The target is a bacterial DUF721 domain-containing protein.

Target sequence: MLTPPNRRKLERQRNALLGELQSIGNLMRGTIVETAVQCGRPGCRCTQGEKHRKVHLSVNLQGRTRNCYLGEARAAVVGPLLAEYARAWRLINDLTAVNFALLRGAHPGGAPRRGVPR

Starting binder sequence: GGHVTYYIKGPSAPARYEIYDLWEELMDAQDRGASPREILRLARRMERALERAADYIDLDDDGNREAYEFFRDIAEDAREFAEAALAQ

The two are predicted to dock like this:
């Protein structure tokens, strides 16, 4: 059961998180992946443990995985977009935790209070 | 960050080697800032190598399909970027 002071603390946390959410800017989902190829060619360095490695972006778009190469310029563009997505996701999870606590603090069978103005 | 290693299974060794070589060469060219014309040439070579290899790669194997589509995506992205740069 949630005391009035504890409920008010949660409501302040919720409102602060909603304020942060209003500041979210441009973002994207995606995964930066180090990709290696094992070529299997006799005498190649990769058969001696050294692999051909490059860094790529992997994105699921409408259920399909799409890939593109990341060079220095693209990494500079995509990094901030991925970071903003991570911040947005954290805010959503934090709001969920606060709202779940508020929900669990309410009586499951409680009737609305009569006479409270809208 | 994750790690993935691609390896195309089967008896298609020369076709695989060509795709892997072009993949590395294309990425290296992009890293060093090669001209859009050089990038386009490499990307088109890689696309043609993939088309030829499609007859020899068992694409019903999920691992082979995933690897094939990865290499195709990389070549296509590089080609489209280079074409846009040359159109300016």
């Amino acid at each position: 059961m949630l005391t009035p002071p504890n409920r008010r603390k949660l409501e302040r946390q919720r409102n602060a998180l909603l304020g942060e959410l209003q500041s979210i800017g441009n973002l994207m989902r995606g995964t930066i992946v180090e990709t290696a190829v094992q070529c299997g060619r006799p005498g190649c360095r990769c058969t001696q443990g050294e692999k051909h490695r490059k860094v790529h972006l992997s994105v699921n778009l409408q259920g399909r995985t799409r890939n593109c190469y990341l060079g220095e310029a693209r990494a500079a563009v995509v990094g901030p977009l991925l970071a903003e997505y991570a911040r947005a996701w954290r805010l959503i999870n934090d709001l969920t935790a606060v709202n779940f606590a508020l929900l669990r603090g309410a009586h499951p069978g409680g009737a609305p209070r009569r006479g409270v103005p809208r | 960050g994750g790690h993935v290693t691609y390896y195309i299974k089967g008896p298609s060794a020369p076709a695989r080697y060509e795709i892997y070589d072009l993949w590395e060469e294309l990425m290296d060219a992009q890293d060093r800032g090669a001209s859009p014309r050089e990038i386009l040439r490499l990307a088109r070579r890689m696309e043609r190598a993939l088309e030829r290899a499609a007859d020899y790669i068992d694409l019903d194997d999920d691992g082979n399909r995933e690897a094939y589509e990865f290499f195709r995506d990389i070549a296509e992205d590089a080609r489209e970027f280079a074409e846009a740069a040359l159109a300016q």

All structures and binding effects here come from computer modelling, not from measurement.

## Round 1: Asp31 and Phe71

What happens when the binder takes glutamate in place of Asp31 and histidine in place of Phe71? Asp31, in the first helix, forms a salt bridge with target Lys54 and a hydrogen bond with target Tyr69. Phe71, in the third helix, rests on target Val37.

The pair is predicted to weaken binding relative to the reference, the best design so far, which for now is the starting binder. No reliable complex emerges. The longer acid may overshoot its partners, or polar histidine may suit valine poorly.

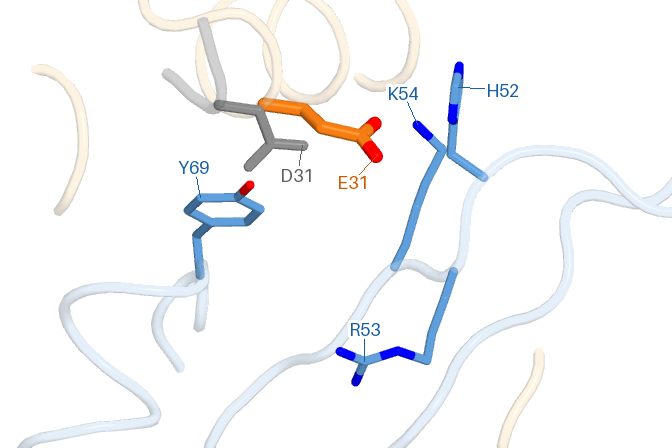
Glutamate in place of Asp31 near target Lys54 and Tyr69, with the old side chain gray, the new one orange and target residues blue. Only one of the repeated predictions is pictured each time, with dashes for its possible hydrogen bonds; the text counts only contacts that most of the models share.

## Round 2: Gln30 and Glu76

How does the binder fare with arginine in place of Gln30 and aspartate in place of Glu76? Gln30 leans on target Tyr69, while Glu76 only grazes target Arg66.

The modelled interface improves, and this design becomes the reference. Arg30 still lies against Tyr69 and adds a hydrogen bond through its backbone, despite the like charge of target Arg74 nearby. Asp76 makes no lasting contact. Binder Asp77 gains a hydrogen bond to the Tyr69 backbone, so a better grip around that tyrosine may explain the gain.

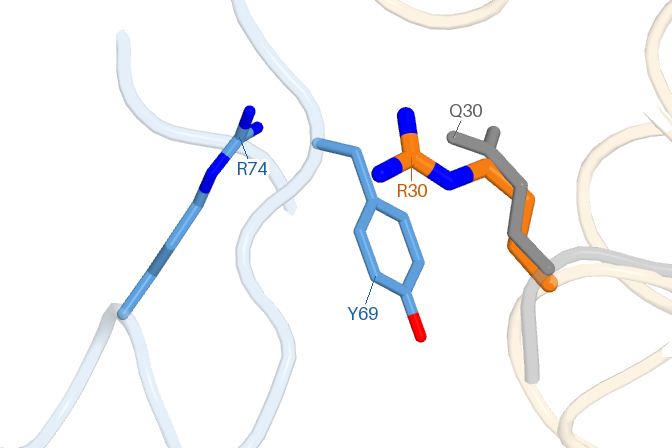
Arginine in place of Gln30, with target Tyr69 and Arg74.

## Round 3: Tyr6 and Phe70

What follows from glutamate in place of Tyr6 and leucine in place of Phe70? Tyr6, on the binder's strand, covers target Thr35 and pairs its backbone with target Ala36 and Gln38. Phe70 touches target Thr35, His56 and Asn67.

This variant is a poorer predicted binder. Glu6 loses steady contact, Leu70 no longer reaches Thr35, and binder residues 2 and 4 lose their backbone bonds to target Glu34. Glutamate favors strands less than tyrosine does, which may loosen the pairing.

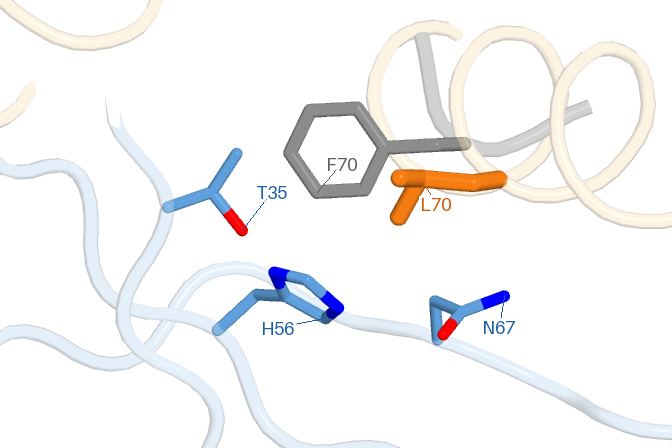
Leucine in place of Phe70, with target Thr35, His56 and Asn67.

## Round 4: Gly2 and Tyr17

What about asparagine in place of Gly2 and glutamate in place of Tyr17? Gly2 makes backbone hydrogen bonds with target Ile32 and Glu34. Tyr17, in the first helix, lies along the target's Cys39–Gly40–Arg41 loop and bonds to the Gly40 backbone.

Predicted binding is essentially unchanged, so the reference stays. Asn2 reaches target Thr31 and Val33 but drops the Ile32 bond, while Glu17 trades the Gly40 contacts for a salt bridge with Arg41. Gains and losses may cancel.

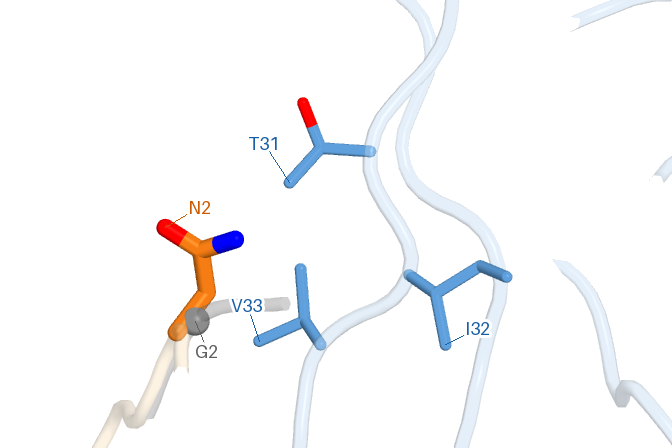
Asparagine in place of Gly2, with target Thr31, Ile32 and Val33.

## Round 5: Tyr17 and Asp73

What do lysine in place of Tyr17 and serine in place of Asp73 do? Tyr17 lines the target loop. Asp73, in the third helix, forms a salt bridge with target Arg66 and hydrogen bonds with target Asn67, including its backbone.

The modelled interface deteriorates sharply, leaving no trustworthy arrangement of the two chains. Lysine would bring a positive charge toward target Arg41, and serine cannot form the salt bridge. Either could be responsible.

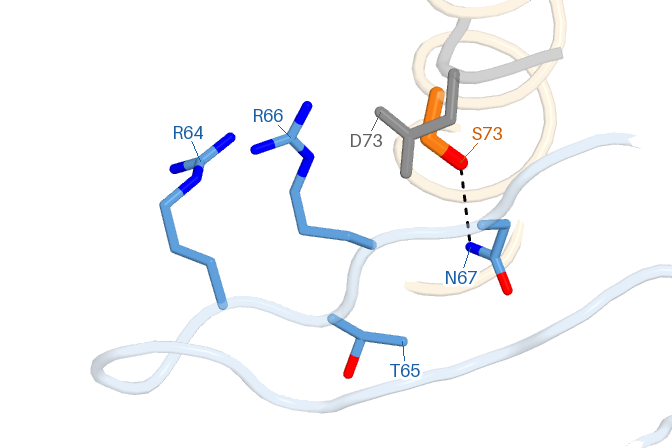
Serine in place of Asp73, with target Arg64 through Asn67.

## Round 6: Glu18 and Phe71

How do methionine in place of Glu18 and glutamate in place of Phe71 affect the complex? Glu18 has no regular partner on the target, whereas Phe71 sits on target Val37.

They are predicted to diminish binding greatly, and the binder's placement becomes uncertain. A charge against the nonpolar valine is the likelier cause, echoing histidine in round 1, though neither mutation at 71 is tested alone.

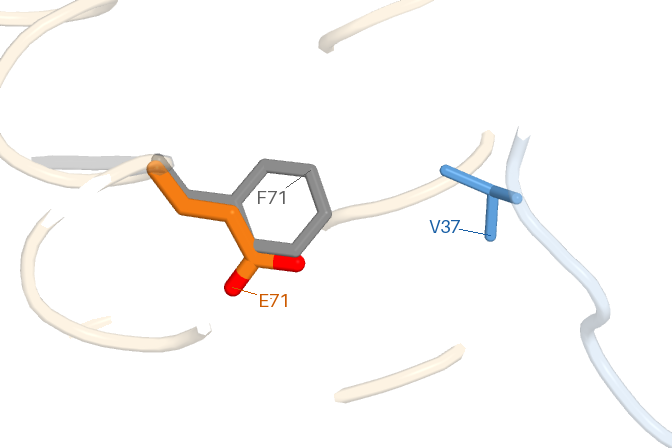
Glutamate in place of Phe71 near target Val37, overlaid on the earlier design's pose.

## Round 7: Gly2 and Tyr20

What comes of lysine in place of Gly2 and alanine in place of Tyr20? Gly2 offers only backbone bonds, and Tyr20 spans target Val37 and Cys39.

Together they are predicted to strengthen binding, and both enter the reference. Lys2 lies against target Thr31 and Val33, while Ala20 keeps only Cys39. Binder Thr5 now meets target Gln38, and binder Arg16 bonds to the Cys39 backbone. Asparagine made the same contacts at position 2 without a net gain, so removing the bulky ring may also help, by letting the target loop settle closer.

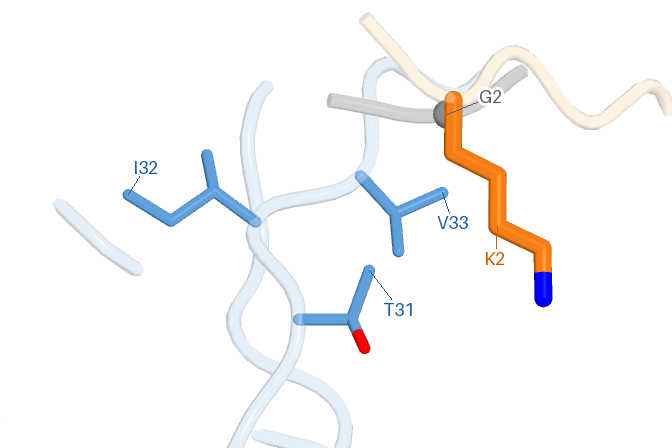
Lysine in place of Gly2, with target Thr31, Ile32 and Val33.

## Round 8: Tyr6, Glu24 and Asp31

Where do glutamine in place of Tyr6, arginine in place of Glu24 and serine in place of Asp31 lead? Tyr6 supports the strand pairing, Glu24 pairs with target Lys51, and Asp31 holds target Lys54 and Tyr69.

The result is a much poorer predicted binder, with no dependable binding geometry. Two acids facing lysines vanish along with the ring over target Thr35, and their effects cannot be separated.

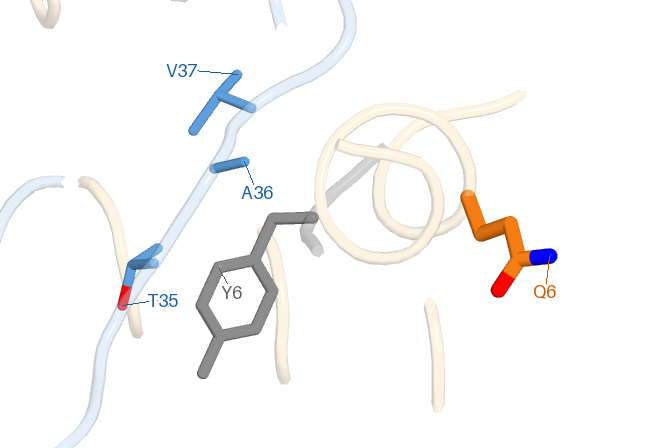
Glutamine in place of Tyr6 near target Thr35, Ala36 and Val37, overlaid on the earlier design's pose.

## Round 9: Asp55, Phe70 and Phe81

What is the effect of proline in place of Asp55, leucine in place of Phe70 and tyrosine in place of Phe81? Only Phe70 consistently touches the target, at Thr35, His56 and Asn67.

The trio is predicted to boost binding and is carried into the reference. Leu70 keeps all three contacts, while Pro55 and Tyr81 stay off the interface. Binder Lys2 gains a backbone bond to target Ile32, but binder Asp31 loses its salt bridge. These shifts do not clearly explain the gain, although leucine's fit here points to Glu6 as the trouble in round 3.

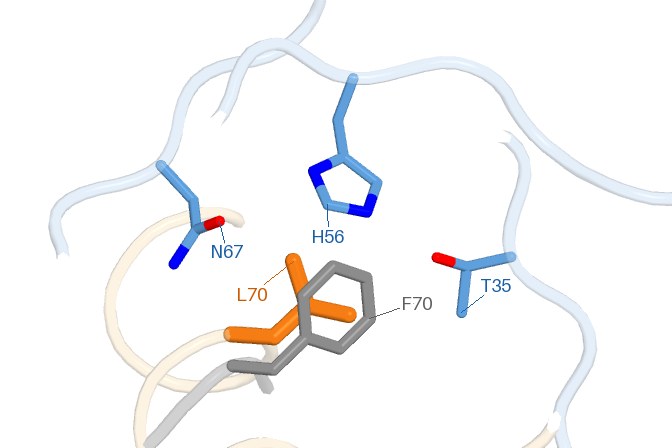
Leucine in place of Phe70, with target Thr35, His56 and Asn67.

## Round 10: Tyr7, Arg16 and Asp73

How does the design respond to serine in place of Tyr7, tyrosine in place of Arg16 and glutamate in place of Asp73? Tyr7, just past the strand, contacts target Gln38. Arg16 now only brushes target Cys39, and Asp73 engages target Arg66 and Asn67.

Predicted binding weakens severely, and the model cannot place the binder with confidence. Glutamate preserves the charge, but its extra carbon may spoil the hydrogen bonds to Asn67. The other mutations could also contribute.

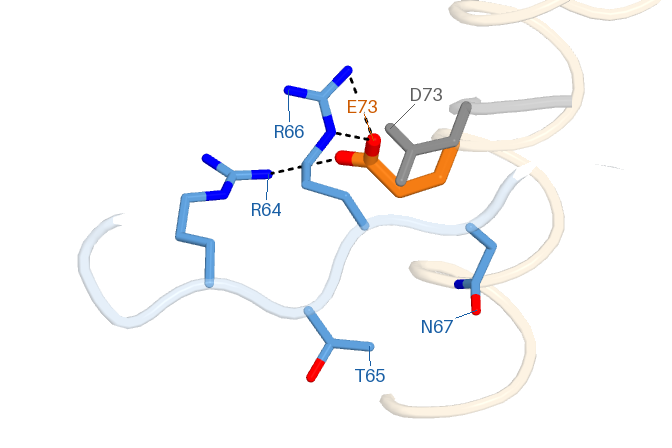
Glutamate in place of Asp73, with target Arg64 through Asn67.

## Round 11: Lys2 and Asp77

What changes with glutamate in place of Lys2 and valine in place of Asp77? Lys2 rests on target Thr31 and Val33. Asp77 touches target Cys68, bonds to the target's Tyr69 backbone and forms a salt bridge with its Arg74.

The modelled interface deteriorates drastically, with no convincing complex left. Valine can supply neither polar interaction, and Glu2 might be repelled by target Glu34.

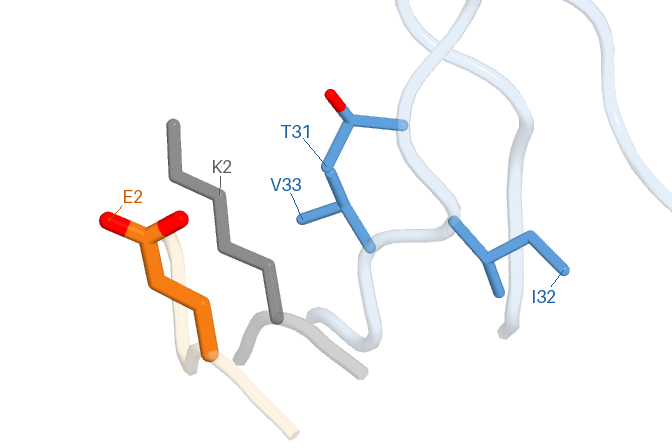
Glutamate in place of Lys2, with target Thr31, Ile32 and Val33.

## Round 12: Val4, Tyr17 and Asp73

What results from tyrosine in place of Val4, tryptophan in place of Tyr17 and arginine in place of Asp73? Val4 meets target Val33 within the paired strands, Tyr17 lines the target loop, and Asp73 pairs with target Arg66.

Binding is predicted to diminish steeply, and the docking is unreliable. Arginine facing Arg66 would turn attraction into repulsion, though the larger rings might also crowd the interface.

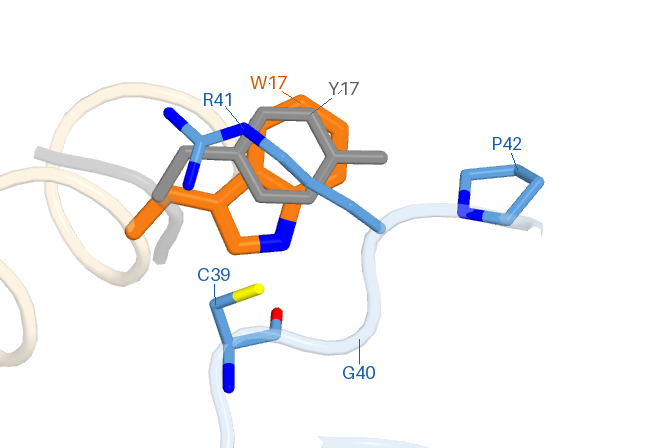
Tryptophan in place of Tyr17 near target Cys39 through Pro42, overlaid on the earlier design's pose.

## Round 13: Thr5 and Tyr17

What do alanine in place of Thr5 and proline in place of Tyr17 bring? Thr5 touches target Gln38 and hydrogen-bonds to target Arg53. Tyr17 covers target Cys39, Gly40 and Arg41.

This is a far poorer predicted binder. Ala5 loses both partners and just skims target Ala36, while Pro17 misses Gly40. Glutamate also missed Gly40 with no net loss, but added a salt bridge. Proline offers no such compensation and may distort the helix.

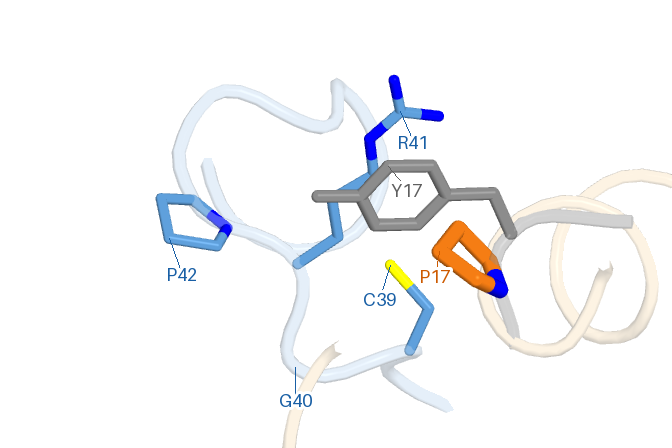
Proline in place of Tyr17, with target Cys39 through Pro42.

## Round 14: Tyr7, Leu70 and Phe71

What happens with lysine in place of Tyr7 and methionine in place of both Leu70 and Phe71? Tyr7 contacts target Gln38, Leu70 meets target Thr35, His56 and Asn67, and Phe71 covers target Val37.

The modelled interface holds about level, and the reference is retained. Lys7 and Met71 touch only lightly and Met70 loses Thr35, but binder Tyr6 and Ala20 now reach Val37. Keeping that valine in nonpolar company may be what matters.

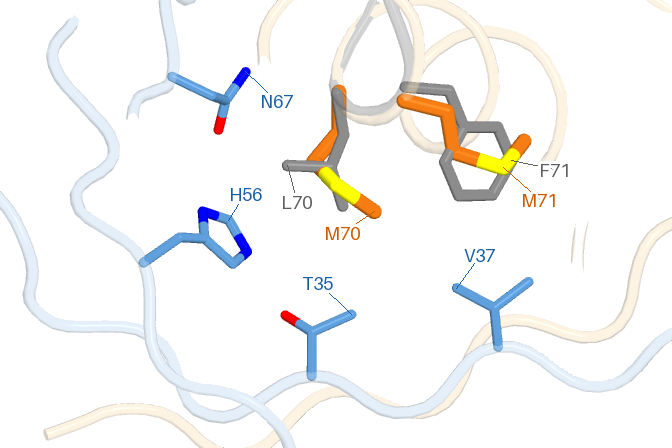
Methionine in place of Leu70 and Phe71, with target Thr35, Val37, His56 and Asn67.

## Round 15: Lys2 and Arg16

How do alanine in place of Lys2 and asparagine in place of Arg16 compare? Lys2 lies across target Thr31 and Val33, while Arg16 hardly reaches target Cys39.

These mutations are predicted to weaken binding. Ala2 keeps the backbone bonds but loses both side-chain contacts, and binder Leu70 slips off target Thr35. Asn16 is as marginal as arginine, so the shortened side chain at 2 is the likelier cause.

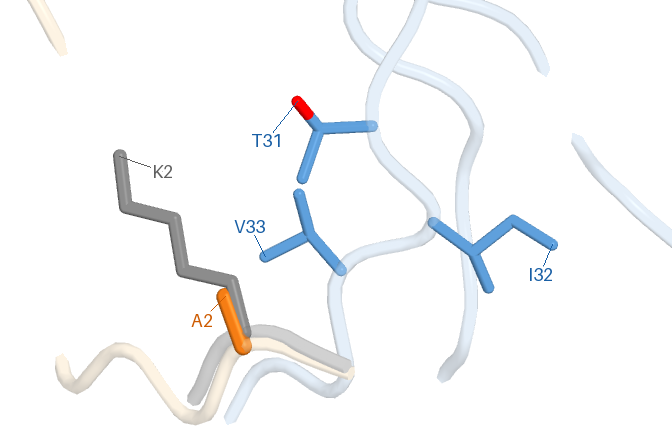
Alanine in place of Lys2, with target Thr31, Ile32 and Val33.

## Round 16: Val4 and Tyr6

What about arginine in place of Val4 and phenylalanine in place of Tyr6? The old side chains touch target Val33 and Thr35, respectively, and their backbones pair with the target strand.

Predicted binding stays much the same, as does the reference. Both new residues reproduce the old contacts. Arginine's hydrocarbon stem can apparently stand in for valine, and the hydroxyl of Tyr6 seems dispensable.

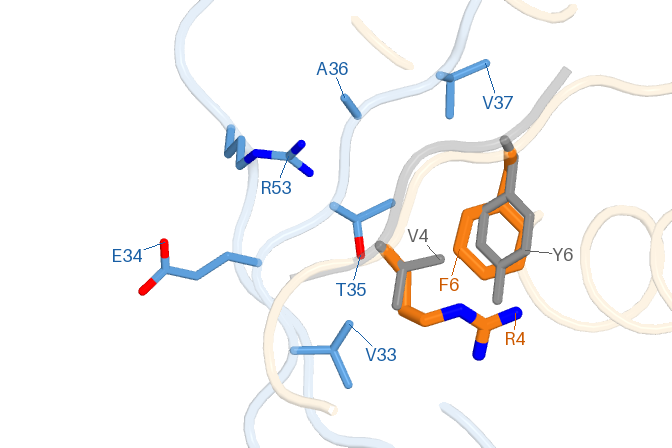
Arginine in place of Val4 and phenylalanine in place of Tyr6, with target Val33 through Val37 and Arg53.

## Round 17: Arg16 and Asp77

What follows from tyrosine in place of Arg16 and serine in place of Asp77? Arg16 sits at the fringe of target Cys39, while Asp77 ties down target Tyr69 and Arg74.

The pair is predicted to diminish binding heavily, and no credible complex forms. As in round 11, losing the acid opposite Arg74 is a plausible cause, though Tyr16 may share the blame.

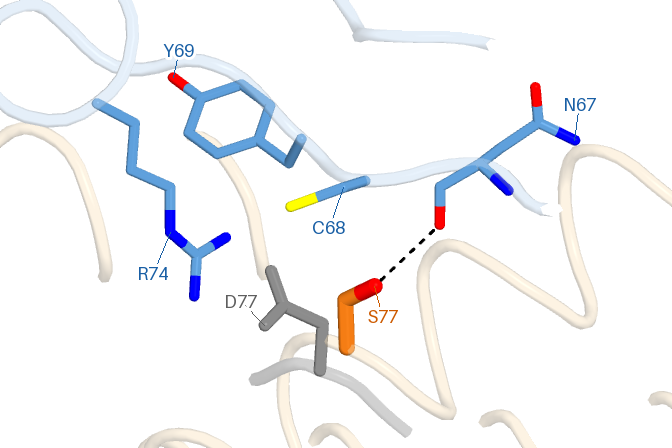
Serine in place of Asp77, with target Asn67, Cys68, Tyr69 and Arg74.

## Round 18: Arg16, Trp23 and Glu24

How does the binder do with tyrosine in place of both Arg16 and Trp23, and arginine in place of Glu24? Arg16 grazes target Cys39, Trp23 spans target Thr35, Val37 and Lys54, and Glu24 now forms a salt bridge with Lys54.

The modelled interface deteriorates. Tyr16 finds no steady partner, Tyr23 misses Thr35, and Arg24 trades the salt bridge for contact with target His52. The smaller ring and reversed charge probably both cost something. The complex survives with Tyr16, which strengthens the suspicion on the aspartate mutations in rounds 10 and 17.

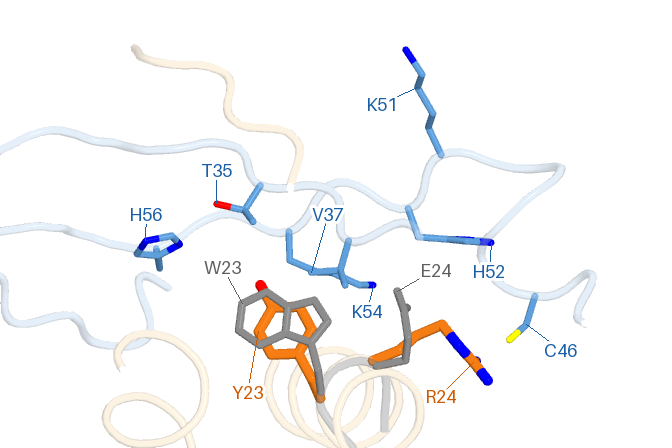
Tyrosine in place of Trp23 and arginine in place of Glu24, with target Thr35, Val37, His52 and Lys54 among those drawn.

## The overall best and what the predictions favor

The best design is the round 9 reference, a far better predicted binder than the start, with a confidently modelled interface. It carries Lys2, Ala20, Arg30, Pro55, Leu70, Asp76 and Tyr81.

Final binder sequence: GKHVTYYIKGPSAPARYEIADLWEELMDARDRGASPREILRLARRMERALERAAPYIDLDDDGNREAYELFRDIADDAREYAEAALAQ

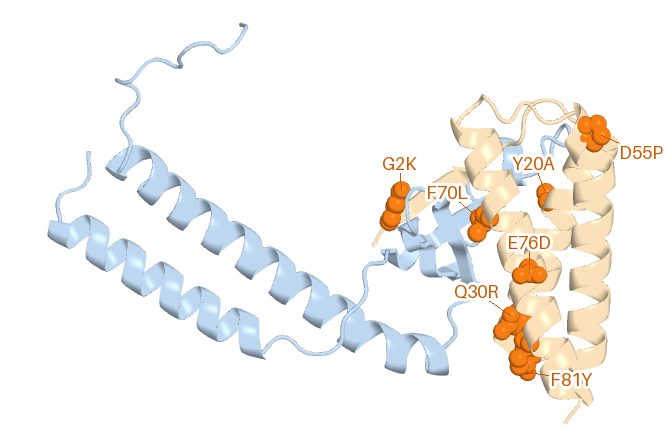
The final complex, with the target pale blue, the binder pale orange and side chains that differ from the start as orange spheres.

Because mutations come in groups, each position's preference is an inference. The predictions favor a binder strand, residues 2 to 6, paired with the target backbone from Ile32 to Gln38. It does best with a side chain at 2 long enough to reach target Thr31 and Val33, threonine at 5 and an aromatic ring at 6.

Over target Thr35 and Val37, they favor tryptophan at binder position 23 and nonpolar residues at 70 and 71. The target's Cys39–Arg41 loop accepts tyrosine or glutamate at 17, with room for a small residue at 20. Binder Met27, Arg30 and Asp31 gather around target Tyr69.

The target's positive charges call for acids on the binder: Asp21 opposite Arg41, Glu24 and Asp28 opposite Lys54, and especially Asp73 and Asp77 opposite Arg66 and Arg74. The predictions argue against replacing those last two aspartates, putting polar residues at 6 or 71, placing positive charges at 17 or 24, or introducing proline at 17.